User: The target is 3-hydroxyacyl-[acyl-carrier-protein] dehydratase FabZ from Micromonosporaceae.

Target sequence: MDTAGIAAHIPHRYPMLLIDRVTAVTPGRSLVAVKAITATEPCYRRPAGAPALADFRYPPALLLESLAQAAVILATWTEPNPDVCQGRLELGASFRGVRFPARVYPGDLVEHRITLEKSLGDTSVISGVASVGGRPVLEVDQFVLAMRDVVSFLTPELQTA

Starting minibinder: MKEKDIKLPIGVTVHQDKKGNVTVRFPDRTVKIKNPKYPHLMMFRVYDDRRRDYFLIIISFDENGGIKVSVYSPYDDDDDDD

The two are predicted to dock like this:
């Protein structure tokens, strides 16, 4: 799935479309997607003077968002959702076991490997690893993704009595 | 546990009550989260009409149910204003 296919599949757009290509998919089971990190990312517009390499660390929050977008693509593989839900709140995800074993910089090609563990109606239980050159940069033990109504996903009845 | 009130840019507020339950007020809706009572992270992508851009709001629950709220904008300076 190329970039045009991704844009037709999910509602995310510049500067928050953070998946470039889907390179492998086993529908209902797993997906591999990539995001190339470049020096022109909007998150780097801040540096002044003579910046150091540390100033170009790709933000962990964006790395996590990129992984979540790959998970959305897998979870919606057969039912694309290119329209924003209510316009202002577009993604709700619930994560357990998030770790950042290594940093990401411009020139890195981030590869997300996503596994769909369970599908329960409009809710998906997912695990994932992002890697650069085979080295993990983000690990998520489990996260829950709501496909249709992110507000309903976040209501109290999902959290027990 | 102590109540917690946090104001974020773009008119978003986060309130945690004495039972640990969280209310997130967005300009166009309110989200209620029952305290999971385990380490947990929730992430929202929120559109800001004024900037015509998105913020990420991350709410972390610790092992005691207390929260930490982080905000990321791709257009922030990324200064260390801790």

All structures and binding outcomes here are computed rather than measured.

Is the binder's T30V, Y72H variant going to bind the target worse?

Expert: No, it is predicted to bind better and becomes the parent sequence. Binder Y72 rests against target P59, A61 and L62, while the smaller histidine keeps only A61. Binder V30 grazes target F153, and the pose shifts. These contacts do not explain the gain.

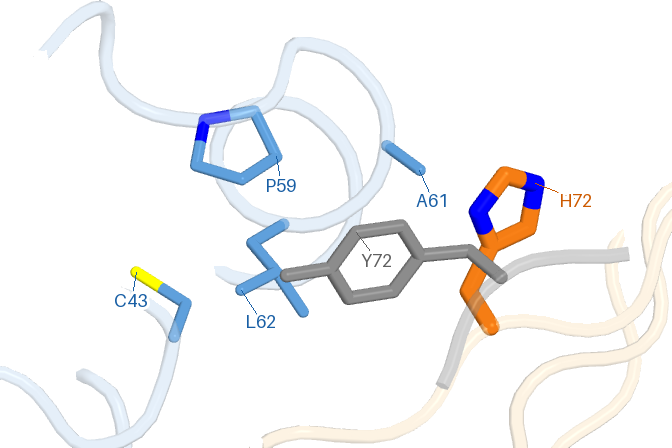
Y72H near target P59, A61 and L62, with the old side chain gray, the new one orange and target residues blue. Each close-up shows one of several predicted models, with close polar atoms joined by dashes; some don't hold up in repeat predictions, and the text doesn't count them.

User: F26N with M43P: good idea or bad idea for binding?

Expert: Bad idea; predicted binding drops sharply, and no reliable pose emerges. Binder F26 has no stable contact, but M43 lies against target L64, E65 and F95 and hydrogen-bonds to A93, backbone to backbone. Proline lacks a backbone NH, so it plausibly disrupts that strand pairing.

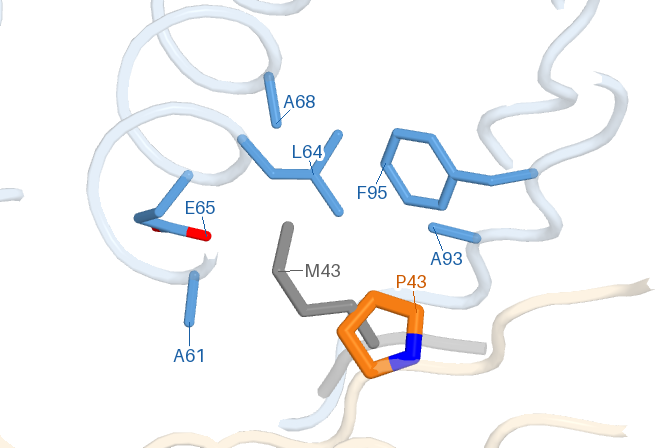
M43P near target L64, E65, A93 and F95.

User: How does R25K, F26G, R29E compare with the parent sequence in affinity?

Expert: It is predicted to outperform the parent and replaces it. Binder residue 29 trades faint contact with target D149 and V150 for packing against L89, which binder K25 and G26 also brush. Binder V24 and M42 gain target L89 and L91 respectively, and binder M43 adds a backbone bond to target G92. A flexible glycine may help the loop settle.

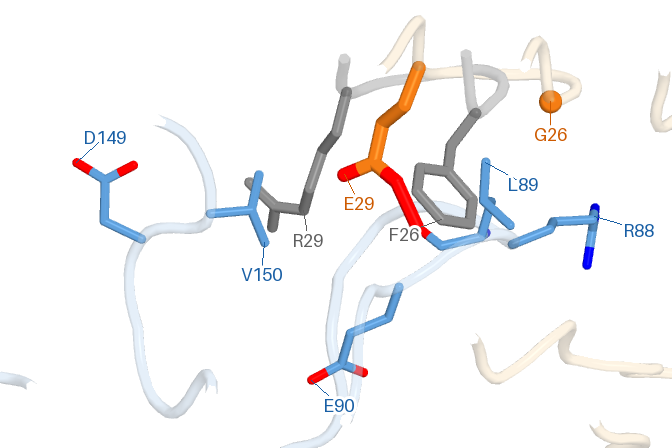
R29E and F26G near target L89, D149 and V150.

User: Will G26F with V46Q bind worse?

Expert: Yes, predicted binding is worse. Binder position 26 loses its light touch on target L89, as does position 46 on target R88 and L89. The pose shifts, costing further packing on target L89 and L91 and a hydrogen bond to S94. The larger side chains may fit poorly.

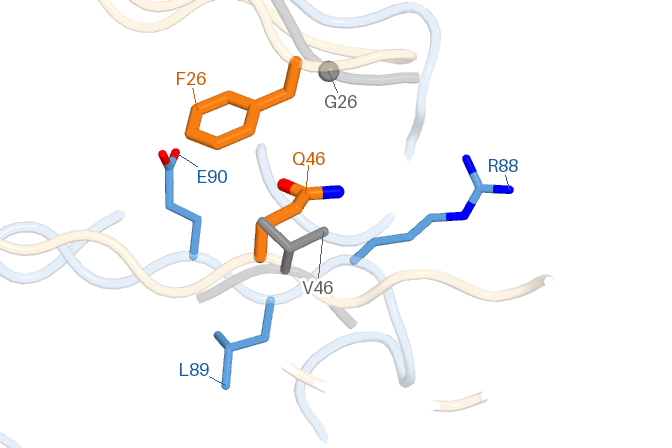
V46Q and G26F near target R88, L89 and E90.

User: Y38K, H40E and Y54W: good or bad for binding?

Expert: Neither, really. Predicted binding holds steady, and the parent stays. Binder K38 replaces packing on target R96 with a backbone hydrogen bond. At binder position 40, glutamate loses histidine's bond to target S94 but reaches R96 and the G97 backbone. Binder W54 covers target M16, as tyrosine does.

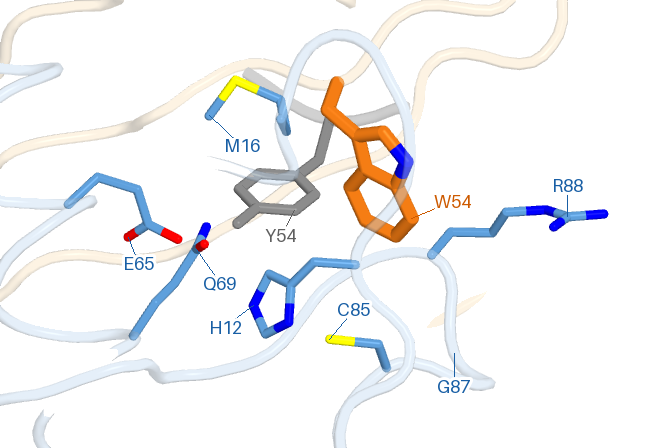
Y54W near target H12, M16 and E65.

User: How does Y38K, H40E, M42F compare with the parent?

Expert: It comes out ahead in predicted affinity and is carried forward. Binder E40 keeps the hydrogen bond to target S94 and forms a salt bridge with R96, perhaps offsetting the nearby positive charge of binder K38. Binder F42 spans target L91 and S94, where methionine meets only L91. The previous trial carries Y54W instead, so M42F cannot take sole credit.

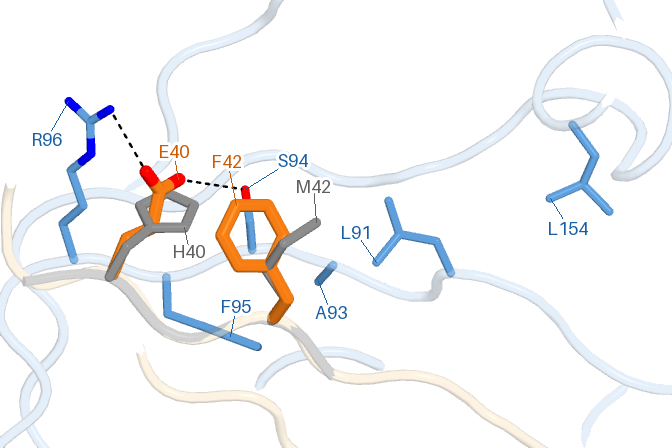
H40E and M42F near target L91, S94 and R96.

User: Is K25A, E29D, L41F going to bind worse?

Expert: Yes, far worse in the prediction. The shorter binder D29 keeps target L89 and adds S152, but loses G87 and R88. Binder F41 retains leucine's contacts and adds target V98, while neighbouring binder E40 loses its bond to target S94. Binder A25 changes little. Lost reach or added bulk could be responsible.

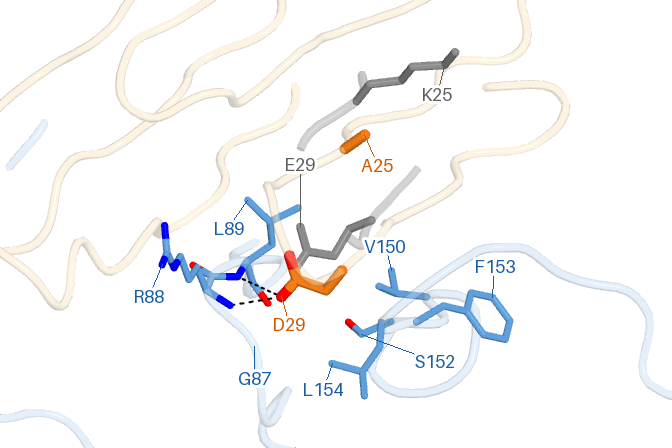
E29D and K25A near target G87, R88, L89 and S152.

User: K25R, V30I and E40P: good idea or bad?

Expert: Bad idea; modelled binding drops. Binder P40 still sits against target S94 and R96 but forms neither glutamate's hydrogen bond nor its salt bridge, and binder L41 loses target L64. Contacts at binder positions 25 and 30 are unchanged, making proline the likeliest cause.

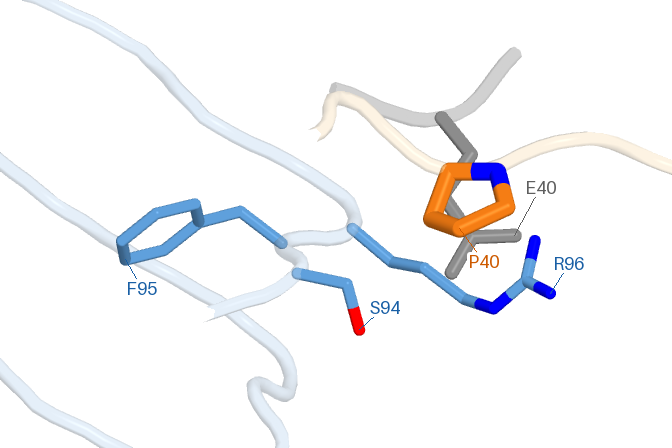
E40P near target S94, F95 and R96.

User: Where does G26L, P39W, L41S stand against the parent?

Expert: Its predicted affinity falls far short. Binder S41 keeps the backbone bond to target F95 but gives up leucine's hydrophobic packing on L64 and F95. Binder W39 leans more fully on target R96, binder L26 loses touch with target L89, and the pose shifts. Serine is probably too small and polar here.

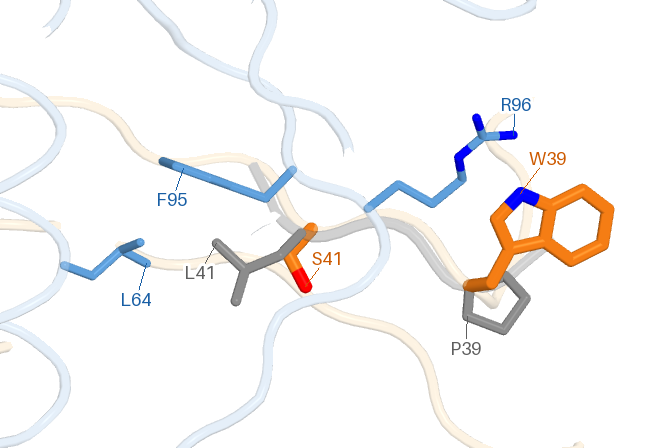
L41S and P39W near target L64, F95 and R96.

User: Will E29R with D76G bind worse?

Expert: No, it is expected to bind better and becomes the parent sequence. The restored binder R29 keeps target L89 and adds L154, releasing G87 and R88. Binder D28 now bonds to the backbone of target R88 and L89, so the two loop residues may share the work better. Binder position 76 merely skims target C43 instead of R46.

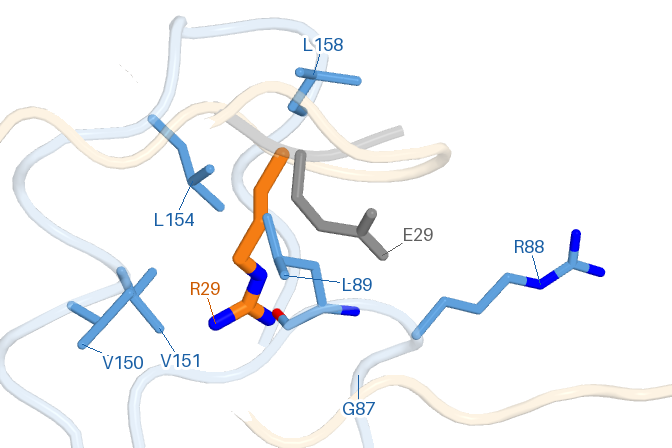
E29R near target R88, L89 and L154.

User: K4R, K32Y and D49K: good or bad for binding?

Expert: Bad; predicted binding drops. Binder D49 forms a salt bridge with target R88, which the positive lysine cannot make, a likely reason for the decline. Binder position 4 has no stable contact either way, and binder Y32 only grazes target V151.

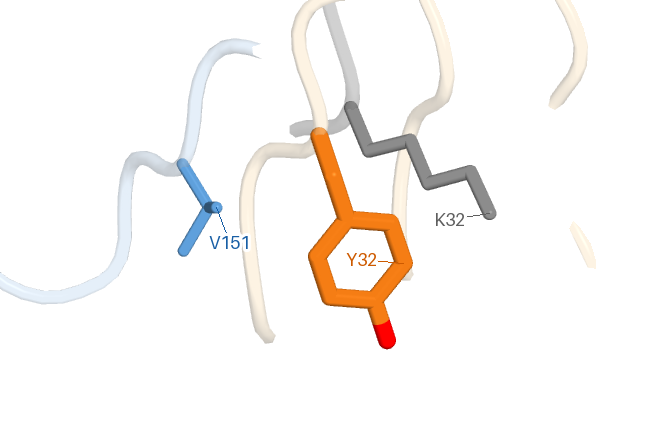
K32Y near target V151.

User: How does K32Y, R50K, I58F compare with the parent?

Expert: It falls far short in computed affinity. Binder positions 32 and 50 make no lasting contact before or after. Binder F58 keeps target A61 and reaches L64, while binder M43 loses that leucine and binder E40 loses its bond to target S94. The ring may crowd the interface.

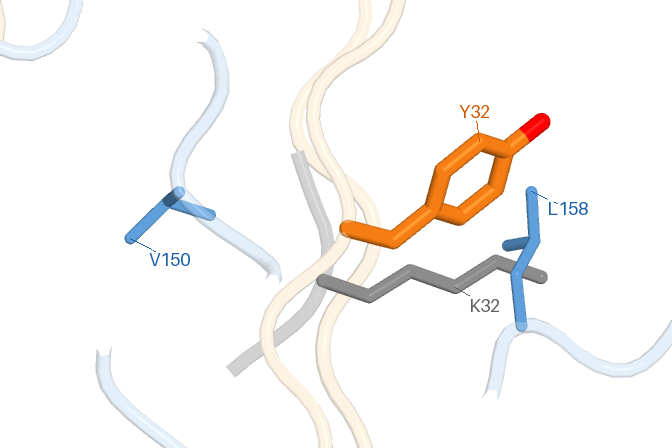
K32Y near target V150 and L158.

User: Is R50K with Y54W going to bind worse?

Expert: Yes, it is predicted to be worse. Binder Y54 nestles against target M16, whereas tryptophan only brushes M16, G87 and R88, and binder D53 loses target P15. Binder position 50 still has no stable contact, so the larger ring is the likelier cause.

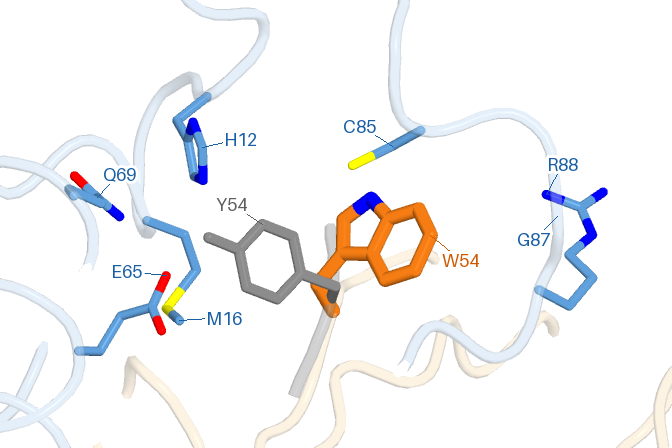
Y54W near target M16, G87 and R88.

User: K25A, R29V and M43E: good idea or bad?

Expert: Bad idea; predicted binding drops steeply. Binder E43 keeps its backbone bonds but loses target L64 and puts a negative charge beside target E65, which probably repels it. Binder V29 loses target L154 and the hydrogen bond to L89, and binder D28 loses its bonds too. Binder A25 still grazes target L89.

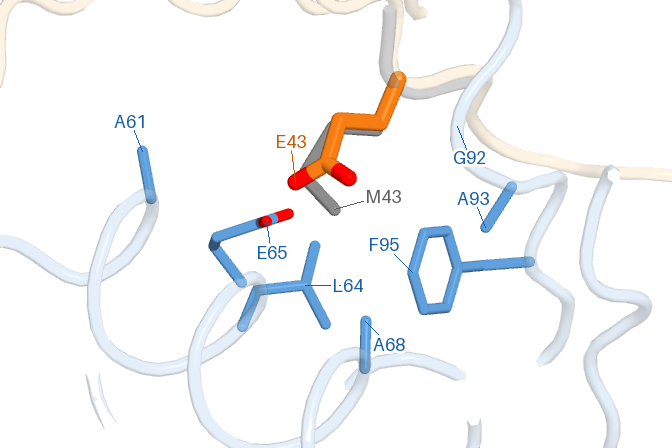
M43E near target L64, E65 and F95.

User: How does K32Y with Y54W measure up to the parent?

Expert: It falls short in predicted affinity. Binder Y32 gains packing on target T155 and L158, and binder W54 keeps target M16, while binder D28 loses its bond to the target L89 backbone. The contacts do not clearly explain the decline.

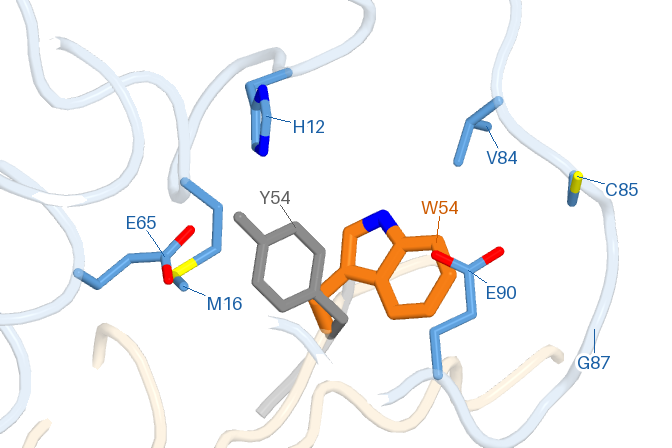
Y54W near target H12, M16 and E90.

User: Which design is best overall, and what does this target want from a binder?

Expert: The best carries R25K, F26G, T30V, Y38K, H40E, M42F, Y72H and D76G. It is predicted to bind far better than the start, with a confidently modelled interface.

Final sequence: MKEKDIKLPIGVTVHQDKKGNVTVKGPDRVVKIKNPKKPELFMFRVYDDRRRDYFLIIISFDENGGIKVSVHSPYGDDDDDD

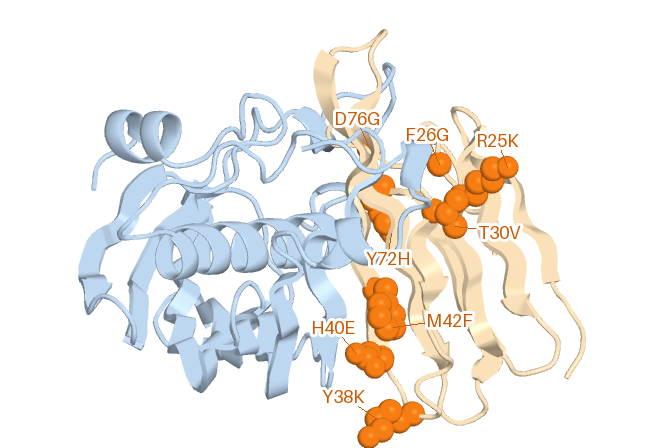
The final complex, with the target pale blue, the binder pale orange and side chains that differ from the start as orange spheres.

Mutations come in groups, so individual preferences are inferences. The predictions favor a binder strand, residues 41 to 47, paired with the target backbone from R88 to F95. They favor hydrophobic binder L41 and M43 against target L64 and F95, with aromatic binder F42 and F44 over target L91.

Around that core, they favor acidic binder residues: E40 facing target R96, and D28 and D49 at target R88. The binder loop beside target L89 does best with a small G26 and a long R29. Binder Y54, L56 and I58 cover the target's nonpolar M16 and A61 patch.

In the binder, the predictions argue against proline at 40 or 43, serine at 41, an acid at 43, a positive charge at 49, tyrosine at 32, and added bulk at 26, 41, 54 or 58, even when it brings new contacts.